# Side-chain changes in a minibinder against an archaeal repeat protein

The target is a disaggregatase related repeat protein from Archaea, and the sequence used here may represent a single domain of it.

Target sequence: MNRIFWIVAMTALLGTTAEAFDLTGDWEAEGADFYIRQVNDTIWWYGENSAEEPTWTSVACGTVEGDTVSVNWADVPKGNATIMGTAVLKVISEDELQLVDQTGGFGGEDWEGLKLLRINRGF

The site of interest is a surface of β-strands and adjoining loops. The target's strands present aromatic and aliphatic residues, including Tyr35, Trp44, Tyr46 and Val59, alongside the charged Arg37 and Glu48. Its loops contribute Ala51, Glu52, Glu53, Pro54 and Lys78, among others.

The binder is a 65-residue miniprotein of helices and strands.

Starting sequence: MSRLEKLAEKYNSEGYEVILIKAPLSFLLYAVELHEEYSKIIPDPYIMFKPTDDNKVYILIYWKK

Co-folded model of the target and the binder:
């Protein structure tokens, strides 16, 4: 004989709100623009140093866990350098990401402390 | 019209040759290889991407003759 147990669904709210920030959208940083698509916990992105005639472009793929975004990126440079690395960003808010760790540099630069600020949600 | 569709029209009007395709989002993983393969047959190509909300990506390739 089973007893009825009342369970408050507190965990459902945690799983659907804060962790579900959809990072899909257009983002800007000093010297670069990023175009992010999030599908579930997977992040895909493209970055460039100019909206017209970029001298480098970058692609990345990775994951979002909580407030942490971790990606593997590769530059697609016009010229003689192909650079690859990793990056870790923190989700500061729905409109702000902050680079907190990297290996290599986007376009050959070290971007320590770079912030990405959302321009729009891609619609 | 998407950003890359507008850029394709702009570049074409400026005398560039352009290729604009829409592909699965996973094509971003092949961006370096895609650039390398086009570089074998096209002089000095530029390649741009724009992910879309339908799990696709626009790919714009442009170059001067």
């Amino acid at each position: 004989m089973n007893r009825i147990f009342w369970i408050v669904a507190m965990t459902a709210l945690l799983g659907t709100t804060a962790e579900a920030f959809d990072l899909t959208g257009d983002w800007e940083a000093e010297g670069a623009d990023f175009y992010i698509r999030q599908v579930n916990d997977t992040i895909w992105w493209y970055g460039e140093n100019s909206a017209e005639e970029p001298t480098w472009t970058s692609v990345a793929c990775g994951t979002v866990e909580g407030d942490t975004v971790s990606v593997n990126w590769a530059d697609v440079p016009k010229g003689n350098a192909t650079i690859m690395g990793t990056a870790v960003l923190k989700v500061i808010s729905e409109d702000e990401l902050q680079l907190v760790d990297q290996t290599g540099g986007f376009g050959g630069e070290d971007w320590e402390g770079l912030k990405l600020l959302r321009i729009n949600r891609g619609f | 019209m998407s950003r890359l569709e507008k850029l394709a029209e702009k570049y074409n009007s400026e005398g560039y040759e352009v290729i604009l395709i829409k592909a699965p989002l996973s094509f971003l993983l092949y961006a370096v290889e895609l650039h390398e393969e086009y570089s074998k047959i096209i002089p000095d190509p530029y390649i741009m991407f724009k992910p879309t909300d339908d799990n696709k990506v626009y790919i714009l390739i442009y170059w001067k003759k």

All structures and binding effects described here are computational estimates, and none has been tested by experiment. Each variant introduces mutations into the baseline, meaning the best binder so far, and is compared with it.

## 1. Val32 to Thr and Phe49 to Trp

Binder Val32, in the second helix, becomes a polar threonine, while Phe49, in the second strand, becomes a larger tryptophan. Neither has assignable contacts, because the starting design cannot be placed reliably on the target. Predicted affinity is essentially unchanged. Placement remains uncertain, and the starting design stays the baseline.

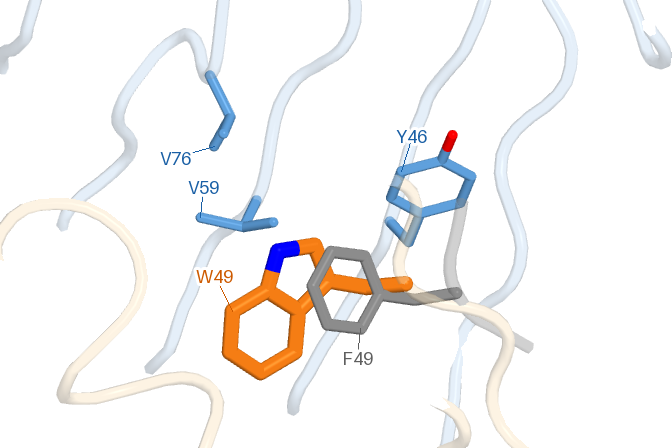
Binder Phe49 to Trp, with the old side chain in gray, the new one in orange, and target Tyr46, Val59 and Val76 in blue. Dashes in these pictures mark polar contacts in a single prediction; a bond that most other predictions lack is treated as absent in the text.

## 2. Phe49 to Trp

The binder mutation Phe49 to Trp is now made alone, again with no known starting contacts. The calculation has no clear preference. A larger ring does not settle the binder's position, and Thr32 is unlikely to have masked a benefit in the first variant.

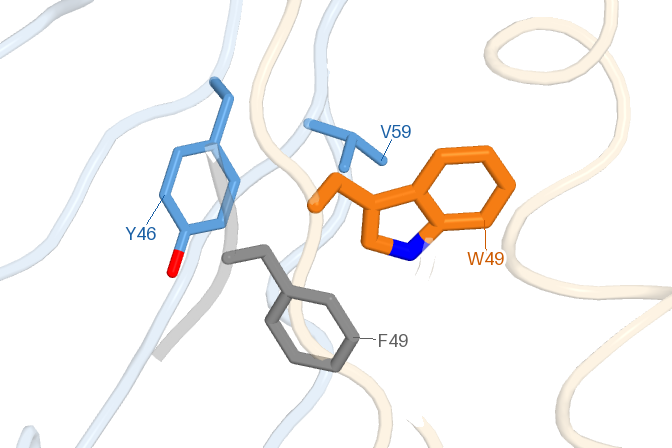
Binder Phe49 to Trp, shown with target Tyr46 and Val59.

## 3. His35 to Glu and Tyr46 to Phe

Binder His35, in the second helix, becomes acidic, and binder Tyr46, in the second strand, loses its hydroxyl. Their original partners are undefined. Predicted affinity stays about level, and with the binding geometry still unresolved, neither mutation is kept.

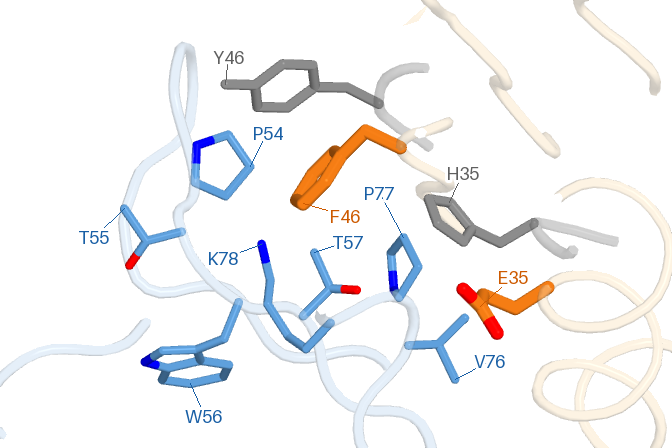
Binder His35 to Glu and Tyr46 to Phe, with target residues including Pro54, Thr57, Val76 and Lys78.

## 4. Leu28 to Asn and Ala31 to Arg

Leu28 and Ala31, nonpolar residues of the binder's second helix with no established contacts, become asparagine and arginine. This variant is disfavored by the calculation and is dropped. Loss of hydrophobic surface may be responsible, but there is no dependable complex in which to check that idea.

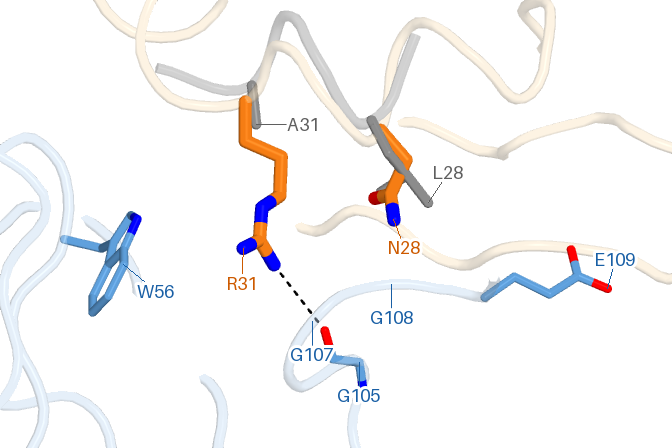
Binder Leu28 to Asn and Ala31 to Arg, with the old binder superimposed on the new pose and target Trp56, Gly105, Gly107, Gly108 and Glu109 drawn.

## 5. Lys6 to Arg and Val32 to Ile

These conservative mutations affect Lys6 in the binder's first helix and Val32 in its second, neither of which has a defined partner. Predicted affinity hardly moves, so the baseline stands. Ile32 rests against target Ala74 and Thr82, while Arg6 finds no consistent partner. A visible contact need not bring a predicted gain.

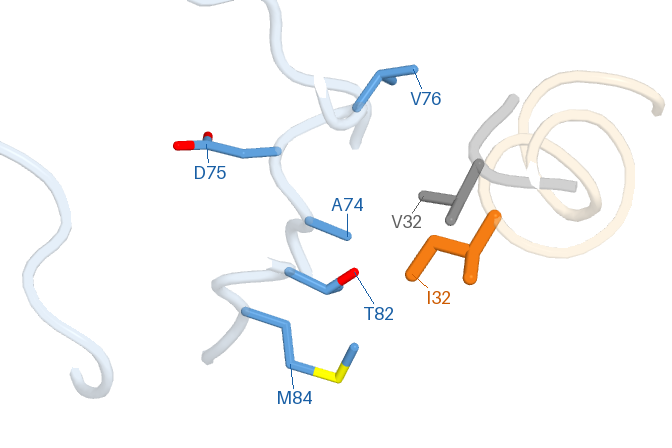
Binder Val32 to Ile, with target residues including Ala74, Val76 and Thr82.

## 6. Met48 to Arg and Pro51 to Leu

Met48 and Pro51 lie in the binder's second strand, with no contacts that can be assigned. Replacing them with arginine and leucine is favored by the calculation, and both mutations enter the baseline.

The binder now has a defined position. Its Arg48 forms a salt bridge with target Glu48, hydrogen-bonds to the backbone of target Ala51 and lies against target Pro54. Its Leu51 packs against target Arg37. Arginine plausibly suits this region because its long side chain carries both positive charge and hydrogen-bond donors. Removing proline may also regularize the strand, and this variant cannot separate the two effects.

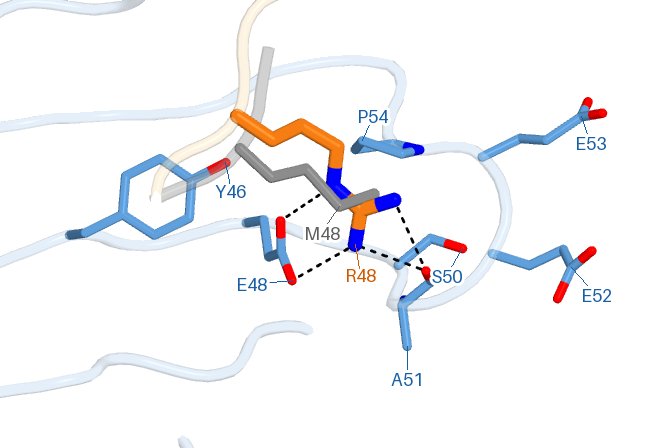
Binder Met48 to Arg, with target Tyr46, Glu48 and the loop from Ser50 to Pro54.

## 7. Leu29 to Val and Leu51 to Gln

Binder Leu29, which meets target Trp44 and Cys61 from the second helix, is shortened to valine. Binder Leu51, against target Arg37, becomes glutamine. Predicted affinity is lower, and both leucines stay.

Val29 keeps the same partners. Gln51 touches target Tyr35 and Arg37 and hydrogen-bonds to the Tyr35 backbone, while binder Lys50 gains a salt bridge with target Asp26. These additions do not explain the decline. Valine's weaker helix propensity or the cost of desolvating glutamine could contribute.

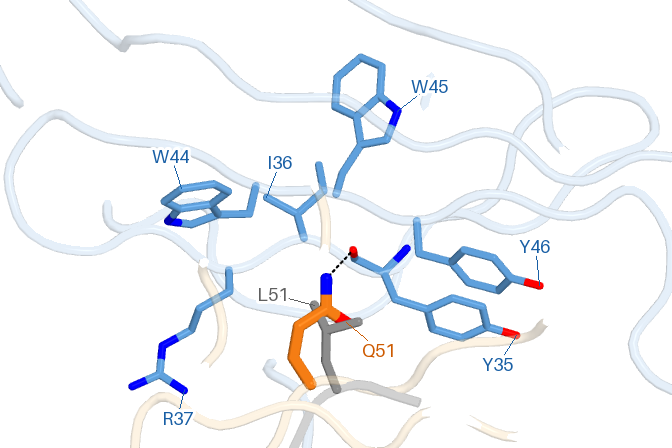
Binder Leu51 to Gln, with target residues including Tyr35, Arg37 and Trp44.

## 8. Arg48 to Trp

Tryptophan replaces binder Arg48, which engages target Glu48, Ala51 and Pro54. The mutation is strongly disfavored by the calculation and is discarded. The binder loses its reliable placement, probably because a bulky, neutral ring cannot reproduce arginine's charge pairing and hydrogen-bond geometry.

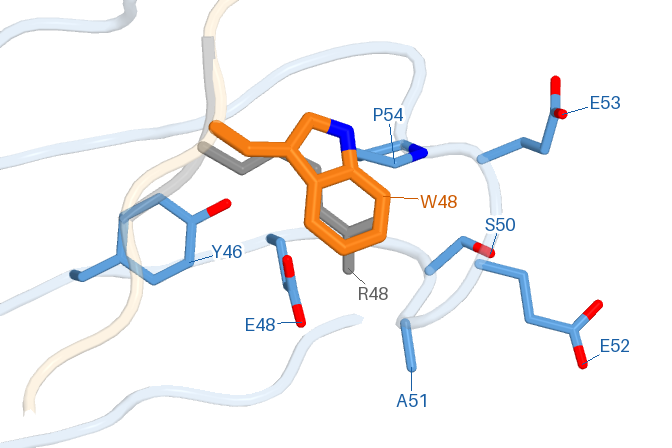
Binder Arg48 to Trp, with target residues including Glu48, Ala51 and Pro54.

## 9. Tyr16 to Arg and Phe49 to Tyr

Binder Tyr16, a loop residue without a persistent target contact, becomes arginine. Binder Phe49, lying against target Tyr46 and Val59, gains a hydroxyl. Together they give higher predicted affinity and are carried forward.

Arg16 forms a salt bridge with target Glu53, and Tyr49 preserves the existing packing. Elsewhere, binder Arg3 pairs with target Glu48, and binder Arg48 hydrogen-bonds to target Tyr46. Better charge complementarity is a likely explanation, although neither mutation is tested alone.

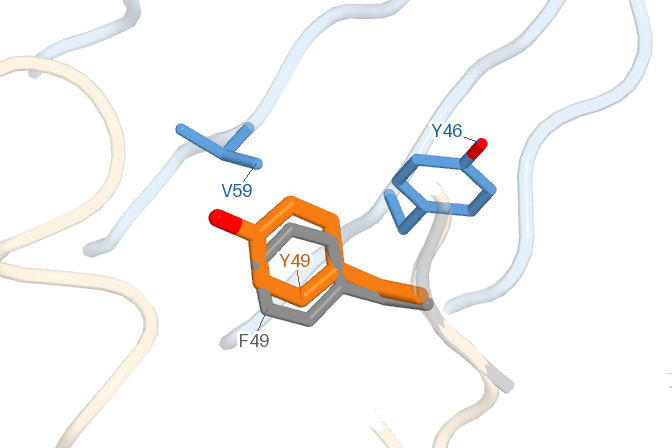
Binder Phe49 to Tyr, shown with target Tyr46 and Val59.

## 10. Arg3 to Tyr and Leu28 to Tyr

Tyrosine replaces both Arg3, which pairs with target Glu48 from the binder's first helix, and binder Leu28, which contacts target Trp44 and Val59. Predicted affinity is far lower, and the baseline is retained. The complex no longer has a dependable geometry. A lost salt bridge, crowding at the hydrophobic patch, or both could account for this.

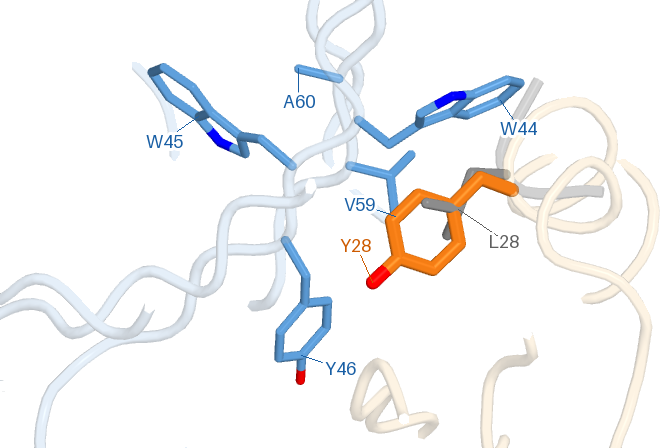
Binder Leu28 to Tyr, with target residues including Trp44, Tyr46 and Val59.

## 11. Ile42 to Val

Binder Ile42, in a loop and without a regular target partner, is shortened by one carbon. The calculation favors the mutation, and Val42 joins the baseline. Valine makes no lasting target contact either, so the interface contacts do not explain the gain.

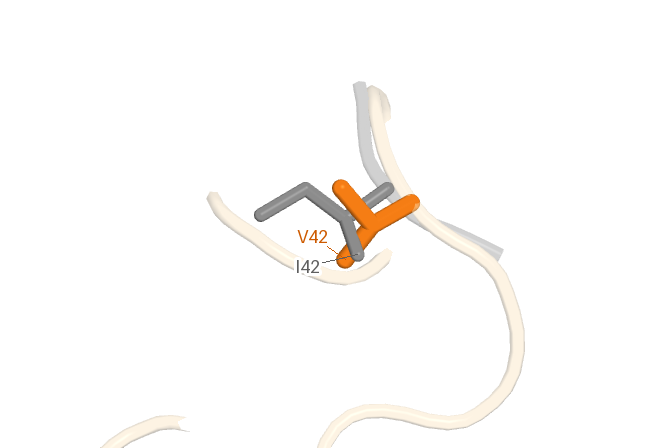
Binder Ile42 to Val, with no target residue near enough to be drawn.

## 12. Arg3 to Tyr and Asp53 to Ala

Binder Arg3, the partner of target Glu48, becomes tyrosine, and binder Asp53, a loop residue against target Phe123, becomes alanine. The pair is heavily disfavored by the calculation and is not kept.

Ala53 still touches target Phe123, but Tyr3 has no stable partner. Hydrogen bonds from binder Tyr11 to the target Glu52 backbone and from binder Arg48 to target Tyr46 disappear. New contacts, of binder Tyr46 with target Lys78 and binder Arg48 with the target Glu52 backbone, apparently do not compensate. Both variants containing Tyr3 fare poorly, which implicates the loss of Arg3 without isolating it.

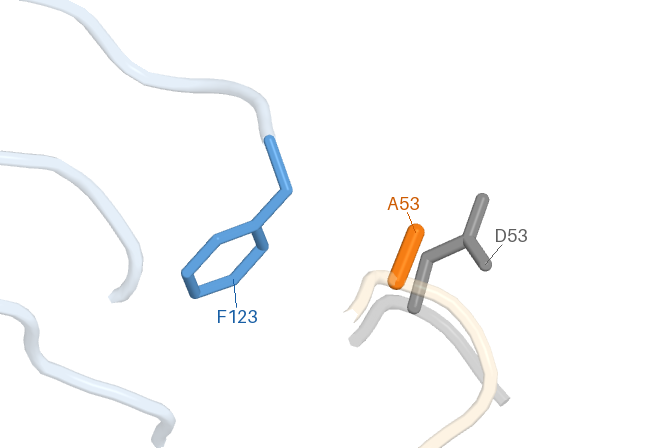
Binder Asp53 to Ala, shown with target Phe123.

## 13. Leu25 to Phe and Tyr49 to Ile

Binder Leu25, which touches target Arg37 and Trp44 from the second helix, becomes aromatic. Binder Tyr49, against target Tyr46 and Val59, becomes aliphatic. The result is lower predicted affinity, leaving the baseline in place.

Phe25 keeps the same partners, whereas Ile49 reaches target Tyr46 but not Val59. Other contacts shift: binder Ile47 gains a backbone hydrogen bond to target Thr57, while binder Ala31 leaves target Val59 and binder Lys10 loses its salt bridge with target Glu52. Isoleucine may cover the patch less well than a ring, though the bulk of Phe25 could also displace the binder.

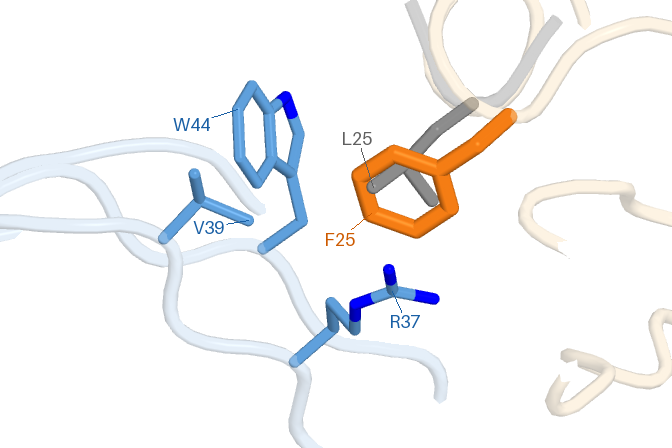
Binder Leu25 to Phe, with target Arg37, Val39 and Trp44.

## 14. Leu7 to His and Asp53 to Glu

Leu7, in the binder's first helix, grazes target Ala51 and Glu52, and binder Asp53 contacts target Phe123. With histidine and glutamate in their places, predicted affinity is much lower, and neither is retained.

Binder Glu53 still meets target Phe123, and binder Leu51 gains contact with target Tyr35, but His7 has no regular partner. The first helix loses the salt bridges from Arg3 to target Glu48 and from Lys10 to target Glu52, along with its Tyr11 hydrogen bond. Leu7 may help position this helix, although an effect of the longer acid cannot be excluded.

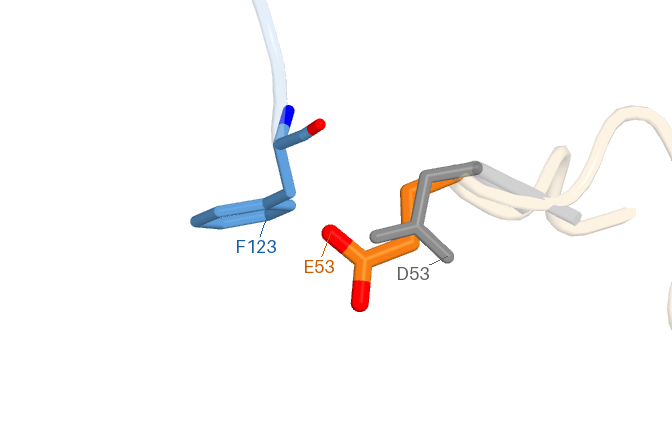
Binder Asp53 to Glu, shown with target Phe123.

## 15. Lys50 to Glu and Tyr62 to His

Binder Lys50, a second-strand residue with no consistent target contact, reverses its charge. Binder Tyr62, which brushes target Pro54 from the third strand, becomes histidine. This combination is favored by the calculation and becomes the baseline.

Neither new residue engages the target persistently. However, binder Asp44 gains a salt bridge with target Lys78, binder Tyr46 hydrogen-bonds to target Glu53, and binder Arg3 packs against target Tyr35. Binder Glu14 is no longer near the like charge of target Glu53, while binder Arg48 gives up a hydrogen bond to the target Ser50 backbone. The benefit appears indirect and cannot be assigned to either mutation.

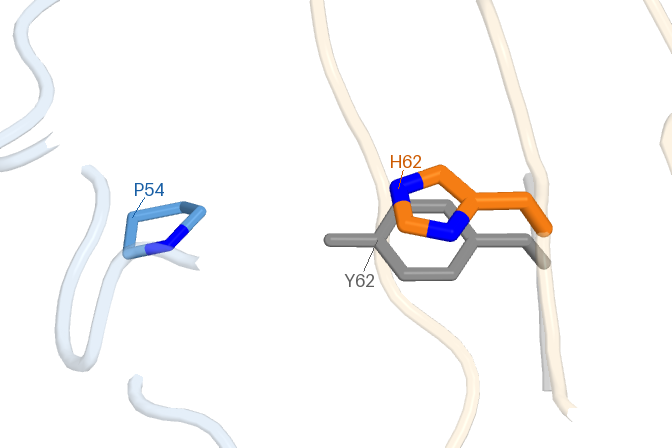
Binder Tyr62 to His, shown with target Pro54.

## 16. Ile59 to Ala

Ile59, in the binder's third strand and without a lasting target contact, is truncated to alanine. Predicted affinity is lower, so isoleucine stays. Ala59 also lacks a partner, yet binder Asp44 loses its salt bridge with target Lys78 and binder Tyr46 separates from target Glu53. Binder Thr52 gains a backbone hydrogen bond to target Arg37. The larger side chain may support the fold that presents the interface residues.

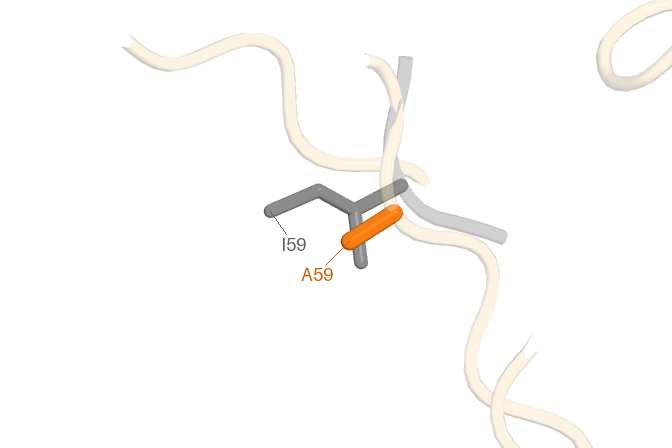
Binder Ile59 to Ala, with no target residue close enough to appear.

## 17. Tyr46 to Lys and Thr52 to Tyr

Binder Tyr46 hydrogen-bonds to target Glu53 and lies against target Glu53, Pro54 and Lys78. It becomes lysine, while binder Thr52, in slight contact with target Arg37 from the same strand, becomes tyrosine. The calculation disfavors this variant, which is set aside.

Lys46 holds no steady contact, and Tyr52 still only skims target Arg37. Binder Lys10 pairs with target Glu53, but binder Arg16 and Asp44 lose their salt bridges, and binder Arg3 leaves target Tyr35. A flexible cation seems a poor substitute for the ring, perhaps partly because target Lys78 is nearby.

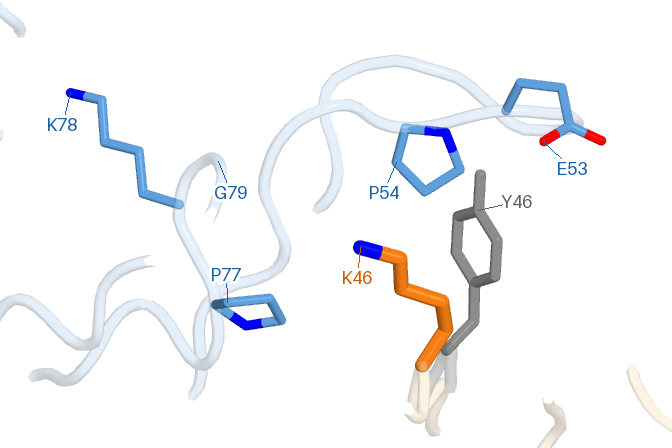
Binder Tyr46 to Lys, with target residues including Glu53, Pro54 and Lys78.

## 18. Arg48 to Met

Binder Arg48 reverts to methionine. In the baseline it pairs with target Glu48, hydrogen-bonds to target Tyr46 and the Ala51 backbone, and contacts target Pro54. Predicted affinity is far lower, and arginine is retained.

Met48 preserves only the Pro54 packing. Binder Arg16 and Tyr46 also lose their polar bonds to target Glu53, and binder Arg3 leaves target Tyr35, although binder Thr52 gains a backbone hydrogen bond to target Arg37. Together with the tryptophan result, this suggests that the position needs arginine's charged, hydrogen-bonding tip and that hydrophobic bulk is insufficient.

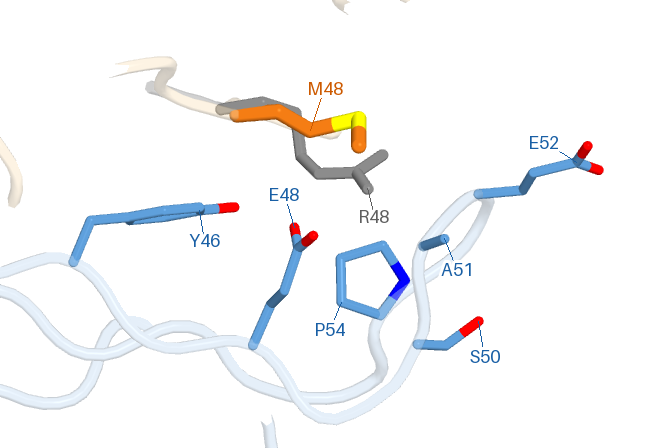
Binder Arg48 to Met, with target residues including Tyr46, Glu48, Ala51 and Pro54.

## 19. Ile47 to Val

Binder Ile47, in the second strand and only marginally touching target Tyr46 and Thr57, is shortened to valine. The calculation is essentially indifferent, and the baseline stands. Val47 keeps the same light contacts, while binder Leu28 additionally meets target Trp45. The extra carbon of isoleucine seems to contribute little.

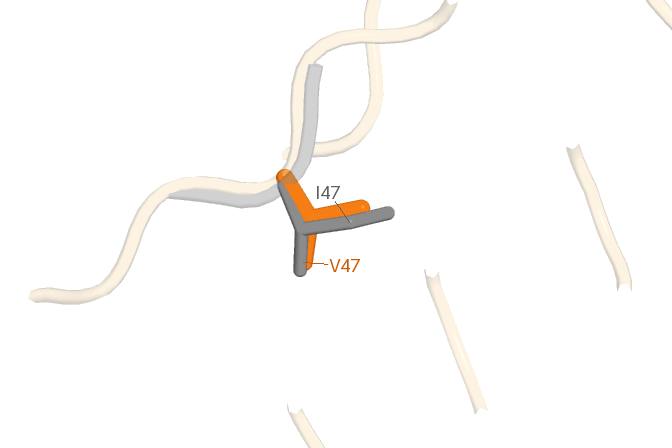
Binder Ile47 to Val, with no target residue within drawing range.

## The final design and what the target favors

The best design is variant 15, whose predicted affinity is far higher than that of the start and whose interface is modeled with confidence. It carries Tyr16 to Arg, Ile42 to Val, Met48 to Arg, Phe49 to Tyr, Lys50 to Glu, Pro51 to Leu and Tyr62 to His.

Final sequence: MSRLEKLAEKYNSEGREVILIKAPLSFLLYAVELHEEYSKIVPDPYIRYELTDDNKVYILIHWKK

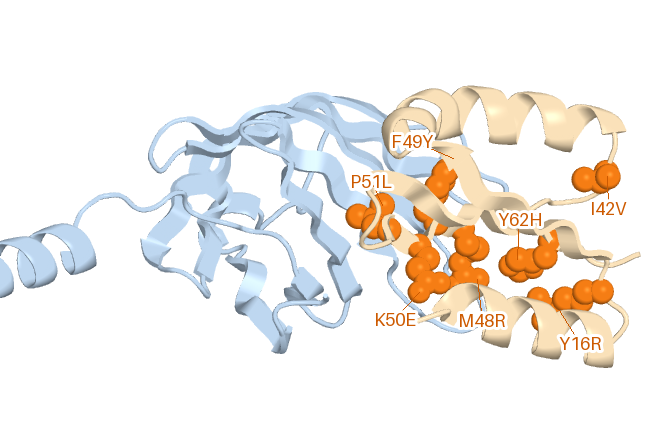
The final complex, with the target in pale blue, the binder in pale orange, and side chains that differ from the start as orange spheres.

The predictions favor positive charge facing the target's acidic residues. The clearest case is binder Arg48, which joins target Glu48 to a network of hydrogen bonds. Binder Arg3, Lys10 and Arg16 extend the charge pairing to target Glu48, Glu52 and Glu53, respectively, though their separate contributions are not established.

Over the target's Trp44, Tyr46 and Val59, the favored surface is hydrophobic, with leucines at binder positions 25, 28 and 29 and an aromatic ring at 49. Binder Leu51 lies against target Arg37. At the target's loops, the preferred design uses its own Tyr46 for packing and hydrogen bonding, and its Asp44 to pair with target Lys78.

The predictions argue most directly against hydrophobic replacements for binder Arg48 and against truncating binder Ile59. Paired mutations also caution against removing the binder's Arg3, Leu7 or Tyr46, replacing its Asp53, or changing the size or polarity of its interface leucines. Residues that do not face the target still deserve attention, since binder Val42 raises predicted affinity without any steady contact of its own.